# Designing a minibinder against a DUF3291 domain-containing protein

The surface that the binder covers on this DUF3291 domain-containing protein has a helical stretch bearing aromatic and aliphatic side chains, neighbouring loops, and a scattering of lysines. The binder is a 71-residue miniprotein with strands, a helix and a long, aspartate-rich loop.

Target sequence: MNKFHLAQVNIAKMLGSFNDPVMKPFFDNVERMNAIADSSPGFVWRLKDEDKEEATHLFKEDNLIINLSVWESPKDLFNYTYHSGHIEVFKRKKEWFSKLKMLHMAFWYIPEHTKPSIKEAHNRLMYINAYGETPYAFNFKNIFSAEDALDYKPITQ

Starting binder sequence: LPFDLEDGESVEGEIPLGNAIFRVRVSRSGDEIDVEAREEYYDDDDDDDDDDDDNYTPEDVKRIVKYFASQ

Predicted structure:
């Protein structure tokens, strides 16, 4: 029997470029936040900084940050969001990011021992914005099982 | 959240969901899980009534936390 993991993407649009001094406090926190994620129960994998350049092309947005990670389950991901590492960054996000008028986070299931691509993450994010939460792309408002995803036939062809 | 709470045990913390931070208290009494949630902080960009579906209510948060605590 095949096992599945949960992939998660989120995007944010920076107010300035990577080297803009306004972004320095955010990036000073990134190493700590990544360390918290890496040591969290059920963490599997995350996209490394050197592999993130493709996102600008796919999303057609300058100054875009993409976070792409894999977790053993939705419960493990939820437990990570409970850790205090995100609260400080959340409260200060207006210093670093403009507001996106879209859903900027999506979850989906992948077979274990695989990793998602930025292209796949883009497709899933576009799907949840077009159709809302489905087993193909969802968030915490509407949590699906891996079996739901296996039975689901995405609308777009 | 420690979902293996012992009888009579409780835990409290902050959870960021959507545009807000919620204070959540989870407690166990026998087989029952009780969840309290309140909005503690909201992103003060409240001039946007064109909602993006990224808003969670305390009731949403209670449902979500209770769901994961019951697994």
């Amino acid at each position: 029997m095949n096992k599945f993991h949960l992939a998660q993407v989120n995007i944010a649009k920076m107010l300035g470029s990577f080297n803009d001094p306004v972004m320095k406090p955010f990036f000073d926190n990134v190493e700590r936040m990544n360390a918290i994620a890496d040591s969290s129960p059920g963490f599997v994998w995350r996209l490394k900084d050197e592999d993130k350049e493709e996102a600008t092309h796919l999303f057609k947005e300058d100054n875009l940050i993409i976070n792409l990670s894999v977790w053993e389950s939705p419960k493990d991901l939820f437990n990570y969001t409970y850790h205090s590492g995100h609260i400080e960054v959340f409260k200060r996000k207006k210093e670093w990011f403009s507001k996106l008028k879209m859903l900027h986070m999506a979850f989906w299931y992948i077979p274990e021992h695989t990793k998602p691509s930025i292209k796949e993450a883009h497709n899933r994010l576009m799907y949840i914005n077009a159709y809302g939460e489905t087993p193909y792309a969802f968030n915490f408002k509407n949590i699906f099982s891996a079996e739901d995803a296996l039975d689901y036939k995405p609308i777009t062809q | 959240l420690p979902f293996d709470l012992e009888d009579g045990e409780s835990v409290e913390g902050e959870i960021p969901l959507g545009n807000a931070i919620f204070r959540v208290r989870v407690s166990r009494s026998g087989d029952e899980i009780d969840v309290e949630a309140r909005e503690e902080y909201y992103d003060d960009d409240d001039d946007d009534d064109d909602d993006d579906d990224d808003n969670y209510t305390p009731e949403d948060v209670k449902r979500i936390v209770k769901y994961f605590a019951s697994q």

Nothing here has been assayed: all structures and effects on binding are a model's predictions. Each trial applies a pair of mutations to the baseline, the best design so far. Mutated positions always belong to the binder.

## The binder's helix and strand edges

Trial 1, Asp52Ile with Phe68Glu, is predicted to impair binding. In the binder's helix, Phe68 lies against target Pro74, Lys75, Phe78, Phe140 and Ile143, whereas glutamate reaches only Lys75 and Phe78. Putting a charge on this largely nonpolar patch probably costs more than loop residue Ile52 gains by meeting target Lys101, Met102 and Leu103.

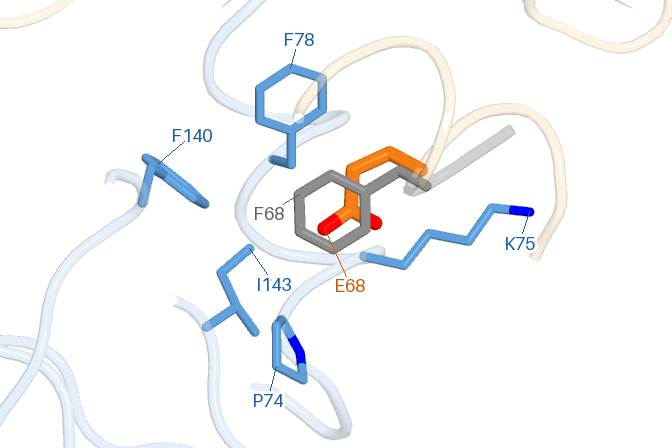
Phe68Glu beside target Pro74, Lys75, Phe78, Phe140 and Ile143, with the old side chain gray, the new one orange and target residues blue. Here and below, any dashes link polar atoms that lie close in one sampled model; the discussion ignores those that don't recur across predictions.

Trial 2, Val11Tyr with Tyr67Asn, is predicted to be neutral. Position 11, on the first strand, has no lasting hold on the target with either residue. Asn67 gives up the tyrosine's contact with target Ile143, suggesting that this helix contact is dispensable.

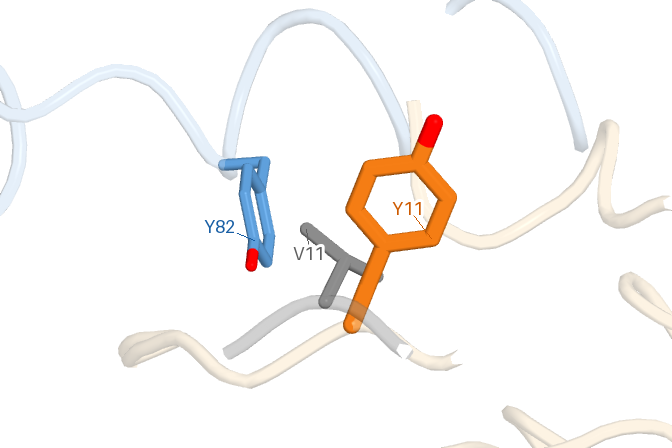
Val11Tyr near target Tyr82.

In trial 3, Glu14Tyr and Asn19Leu leave predicted affinity about the same. Tyrosine rests on target Ile87 as glutamate did, and loop position 19 still only grazes target Phe90. The added hydrophobic surface finds no new partner.

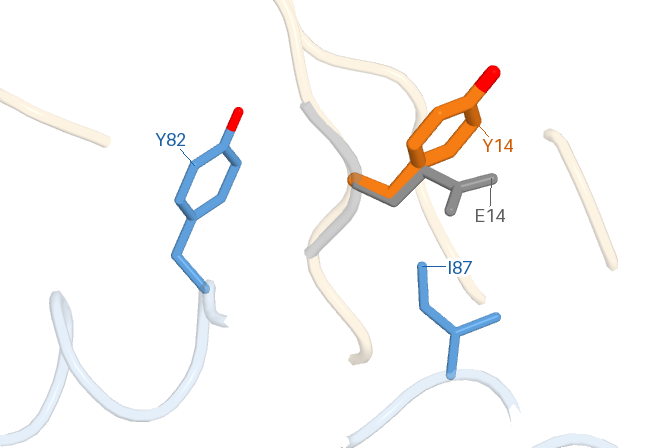
Glu14Tyr with target Tyr82 and Ile87.

Trial 4 combines Pro16Lys and Asp52Asn, with little predicted effect. On the first strand, lysine keeps the proline's contact with target Phe90 but loses Ile87. Asn52 drops an already marginal contact with target Lys99.

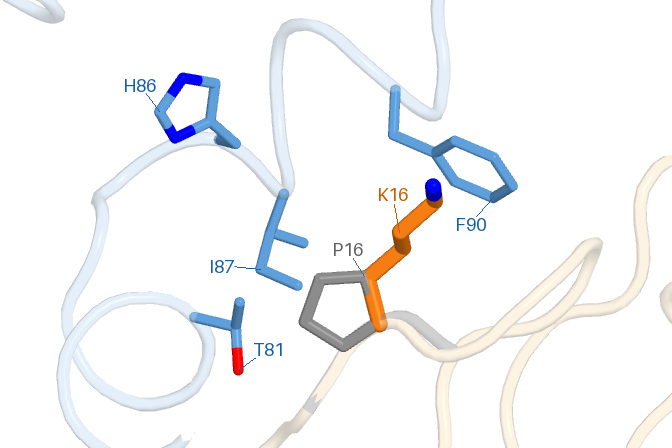
Pro16Lys among target Thr81, His86, Ile87 and Phe90.

Ala20Phe and Tyr67Met, in trial 5, are predicted to be neutral. Despite its size, Phe20 on the second strand only skims target Phe90, like alanine. Methionine offers a flexible nonpolar substitute for tyrosine against target Ile143.

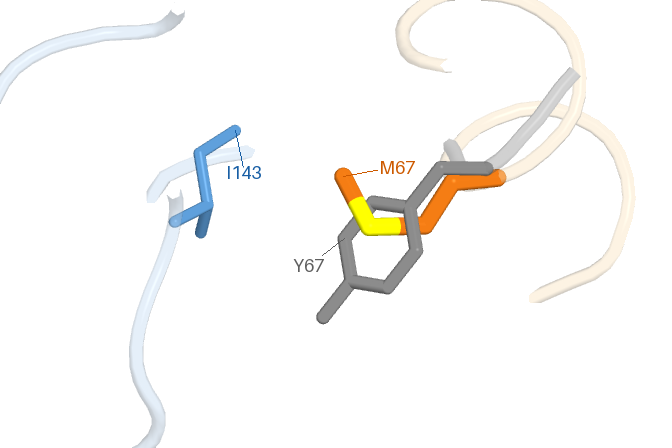
Tyr67Met beside target Ile143.

With Glu14Lys and Val65Leu in trial 6, predicted affinity holds steady. Reversing the charge at position 14 loosens its contact with target Ile87, while Leu65 preserves the helix's nonpolar contact with target Phe78. Binder Leu17 also slips off target Phe140, at no evident net cost.

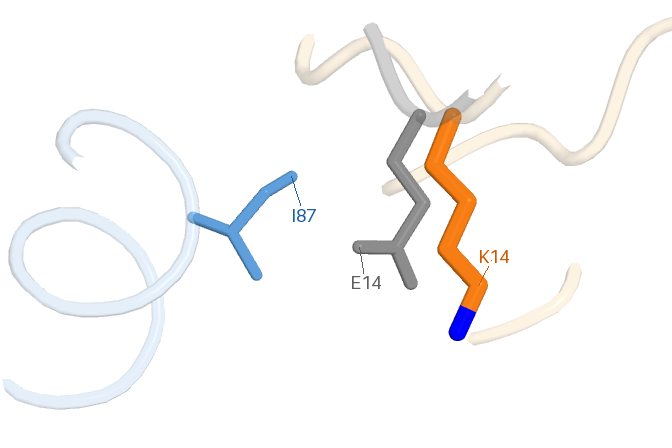
Glu14Lys near target Ile87.

## The N-terminus and the target's aromatic residues

Trial 7, Leu1Ser with Phe3Leu, is predicted to strengthen binding. Ser1 trades leucine's contact with target Tyr82 for a hydrogen bond to Asn79, and binder Pro2 takes over at Tyr82. Where Phe3 met only target Asn79, Leu3 also reaches Lys75 and Phe78 and forms a backbone hydrogen bond to Lys75. Binder Asp4 gains a salt bridge to that same lysine. The whole terminal segment seems to fit better, though neither mutation can be credited alone. Both enter the baseline.

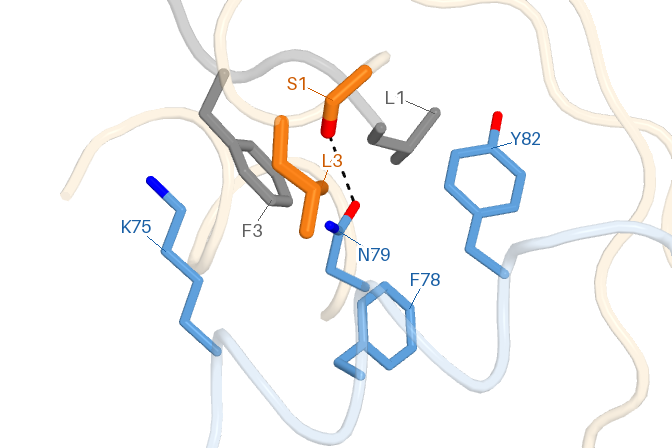
Phe3Leu and Leu1Ser with target Lys75, Phe78, Asn79 and Tyr82.

Trial 8 tests Leu3Val and Tyr41His, and predicted affinity barely moves. The shorter valine loses target Asn79 but retains Phe78 and the hydrogen bond to Lys75. On the third strand, His41 abandons the tyrosine's contacts with target Phe90 and Lys91. New contacts to Lys91 from binder Glu14 and Tyr42 may compensate.

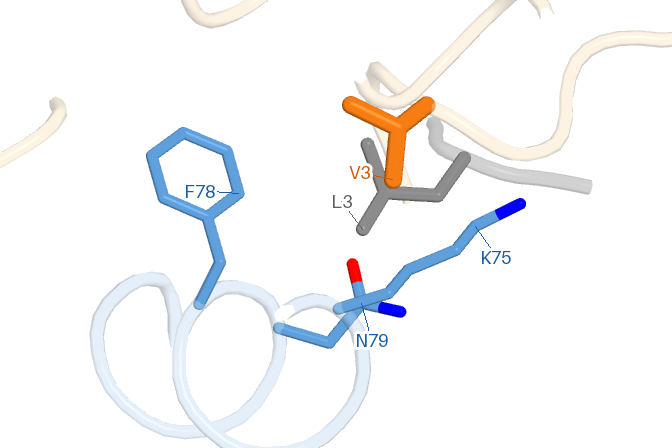
Leu3Val beside target Lys75, Phe78 and Asn79.

In trial 9, Ile21Ala with Tyr56Lys, predicted affinity falls sharply. Ile21, on the second strand, spans target Ile87, Phe90 and Lys91, but alanine reaches only Phe90. In the long loop, Lys56 loses the tyrosine's contact with target Phe140 and places a positive charge beside Lys141. Backbone hydrogen bonds from binder Asp53 and Asn55 to Lys141 also disappear. Nonpolar contact is lost at separate sites, so either mutation or both could be responsible.

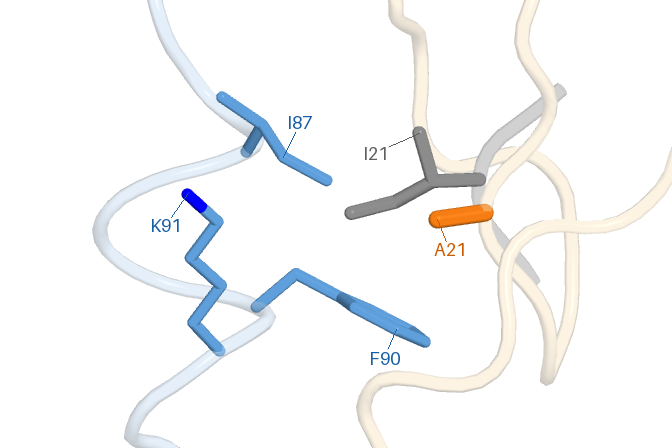
Ile21Ala with target Ile87, Phe90 and Lys91.

Trial 10, Leu3Gln with Val65Phe, is predicted to be neutral. Polar Gln3 still touches target Lys75 but loses the hydrogen bond, along with Phe78 and Asn79. The larger Phe65 extends from target Phe78 to Tyr82, so a loss and a gain may cancel.

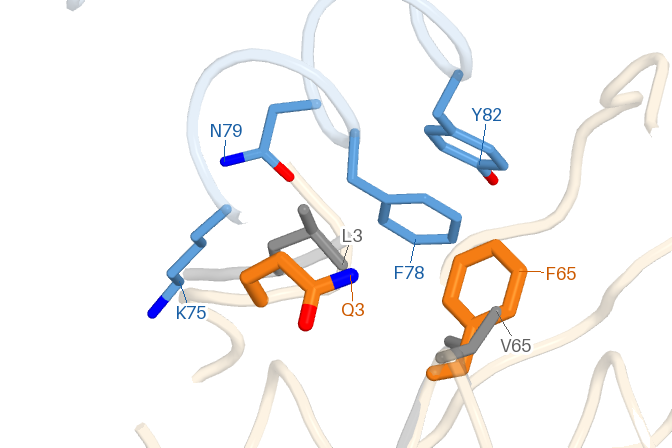
Leu3Gln and Val65Phe around target Lys75, Phe78, Asn79 and Tyr82.

## The acidic loop and outlying positions

Asp51Pro and Asp54Asn leave predicted affinity essentially unchanged in trial 11. Position 51 stays clear of the target. Asp54 simply rests on target Leu103, whereas asparagine, whose amide can donate as well as accept hydrogen bonds, also bonds to the backbone of Met102 and His104 and to the His104 side chain. These bonds may do little more than replace bonds to water.

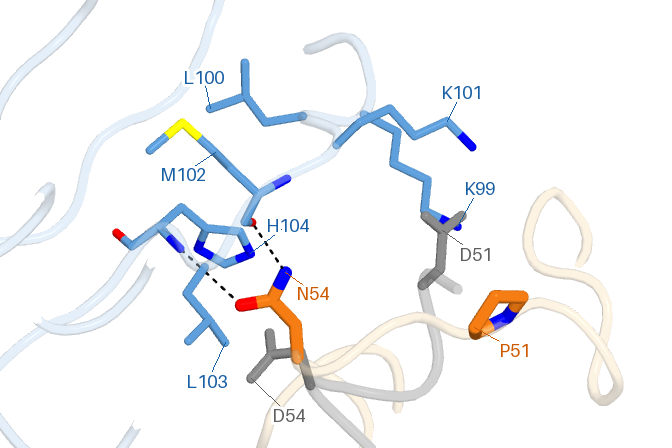
Asp54Asn and Asp51Pro along target Lys99 to His104.

Trial 12, Asp51Phe with Asp54Glu, is also predicted to be neutral. Phe51 finds new contacts with target Lys101, Met102 and Leu103, and the longer Glu54 reaches the backbone of His104. The contacts do not explain why the prediction stays flat.

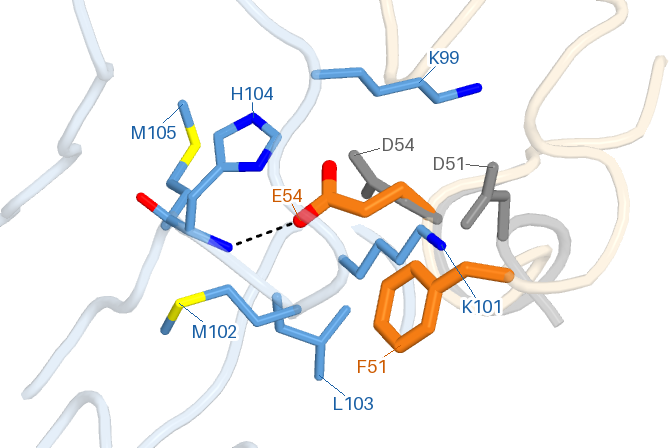
Asp54Glu and Asp51Phe near target Lys99 and Lys101 to Met105.

Trial 13 pairs Glu14Tyr with Gln71Glu, for no clear change in predicted affinity. Tyr14 again just replaces glutamate against target Ile87. At the C-terminus, Glu71 exchanges glutamine's contact with target Lys75 for a backbone hydrogen bond, without forming a salt bridge.

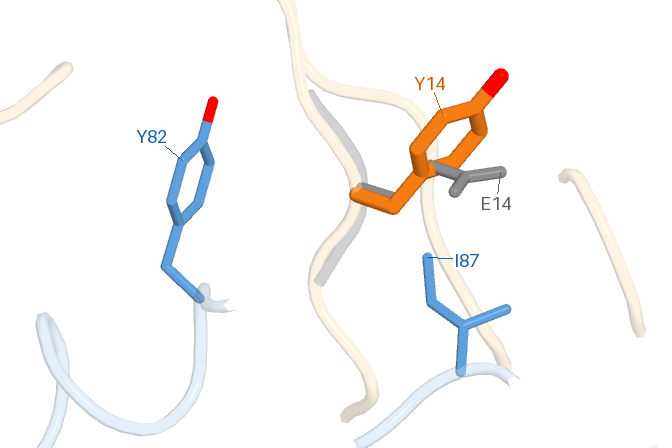
Glu14Tyr beside target Tyr82 and Ile87.

In trial 14, Asp45Pro and Asp51Gln are predicted to be neutral. Proline lies against target Lys94 as aspartate did, and Gln51 remains unengaged. Neither of these loop charges appears necessary.

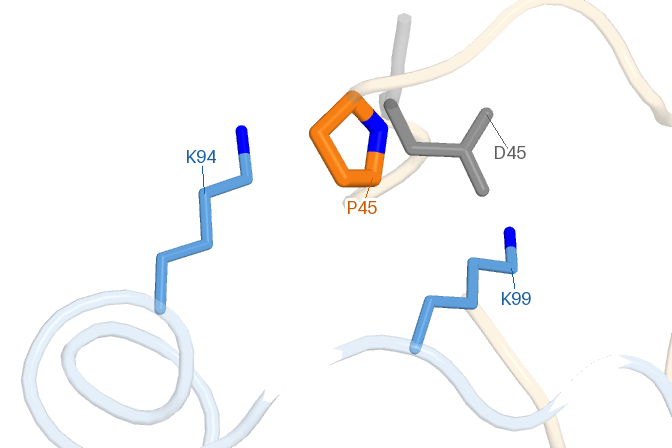
Asp45Pro near target Lys94 and Lys99.

With Gly13Ile and Asp54Asn in trial 15, predicted affinity rises. Glycine, lacking a side chain, scarcely reaches target Tyr82. Isoleucine, a branched residue well suited to strands, settles against the ring. Asn54 again hydrogen-bonds to target Met102 and His104. Because those bonds brought no predicted gain in trial 11, Ile13 is a plausible contributor, but it is never tested alone. Both mutations join the baseline.

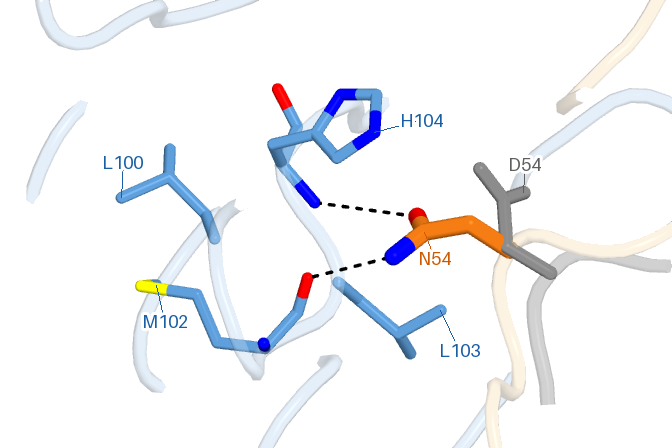
Asp54Asn with target Leu100, Met102, Leu103 and His104.

## Around target Phe140 and Lys141

Trial 16, Ala20Val with Ile64Lys, is predicted to be strongly deleterious. Position 20 remains at the fringe of target Phe90. In the helix, Ile64 bridges target Phe78 and Phe140, while lysine loses Phe78 and hydrogen-bonds to the Phe140 backbone. Binder Arg63 and Tyr67 lose their target contacts too. The likely cause is a charge placed between aromatic rings, which a hydrogen bond seems unable to repay.

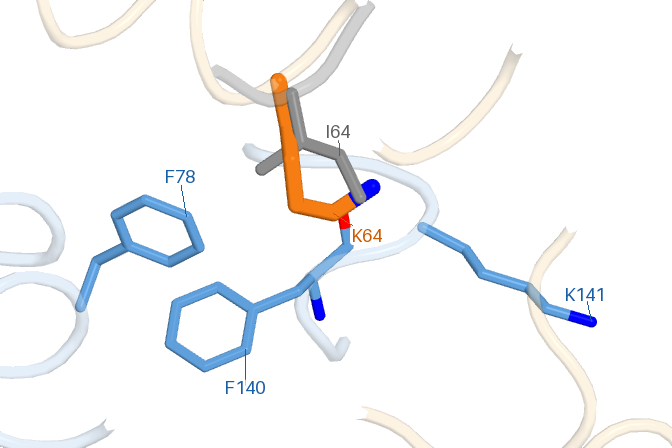
Ile64Lys among target Phe78, Phe140 and Lys141.

Val11Met and Arg63Lys, in trial 17, make little difference to predicted affinity. Met11 stays off the target. Lys63 lacks the arginine's hydrogen bond to the backbone of target Lys141, which suggests that this bond contributes little by itself.

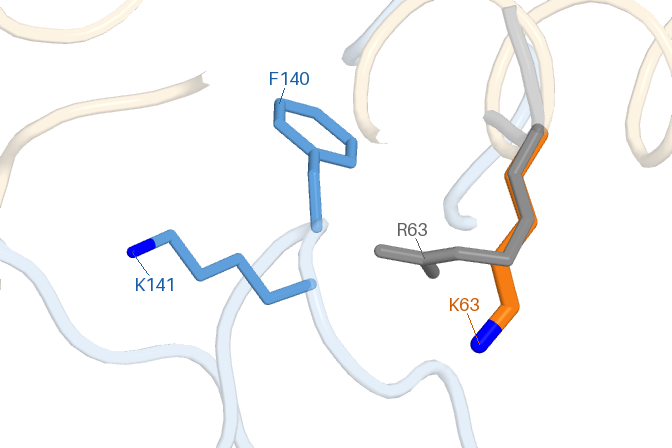
Arg63Lys near target Phe140 and Lys141.

Trial 18, Leu17Phe with Tyr56His, is predicted to weaken binding. Phe17, on the first strand, keeps target Phe140 and adds Phe78. The smaller, more polar His56 keeps target Lys141 but loses Phe140. Binder Asp53 loses its hydrogen bond to Lys141, and Asn54 loosens its hold on target His104. The resemblance to trial 9 suggests that Tyr56 anchors the loop, although crowding by Phe17 cannot be excluded.

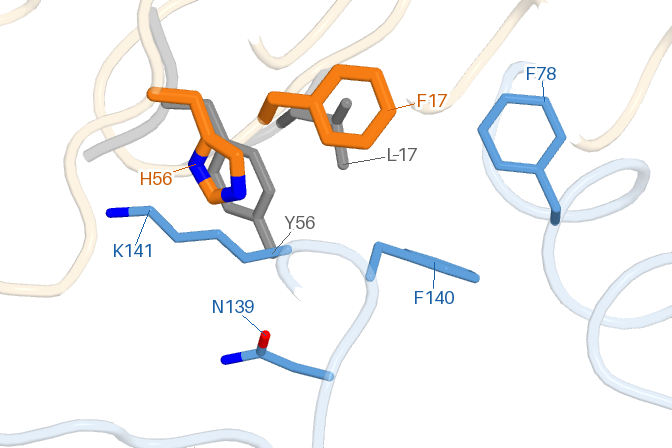
Tyr56His and Leu17Phe with target Phe78, Asn139, Phe140 and Lys141.

## The assembled interface

The best design is the baseline from trial 15, carrying Leu1Ser, Phe3Leu, Gly13Ile and Asp54Asn. It is predicted to bind more strongly than the starting design, and its interface is modelled with confidence.

Final binder sequence: SPLDLEDGESVEIEIPLGNAIFRVRVSRSGDEIDVEAREEYYDDDDDDDDDDDNNYTPEDVKRIVKYFASQ

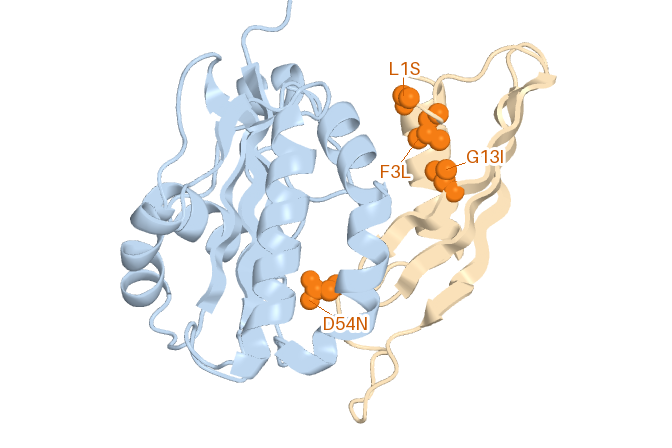
The final complex, with the target pale blue, the binder pale orange and side chains that differ from the start shown as orange spheres.

The predictions favor nonpolar cover over target Phe78 and Phe140, supplied by a branched aliphatic residue at binder position 64 and aromatic rings at 56 and 68. They also favor a substantial hydrophobic side chain at 21, against target Ile87 and Phe90. These assignments are inferences from paired mutations.

Around this core, the favored design has a small polar residue at position 1 beside target Asn79, leucine at 3, and isoleucine at 13 against target Tyr82. Asn54 supplies hydrogen bonds to the target's loop, although their independent value is uncertain. Positions 11, 14, 20, 51 and 67 tolerate varied chemistry, and 65 accepts several hydrophobic sizes.

The changes to avoid, according to the predictions, are charges at 56, 64 or 68 and smaller side chains at 21 or 56. Extra bulk or hydrogen bonds at the rim are not expected to make up for lost hydrophobic contact at the centre.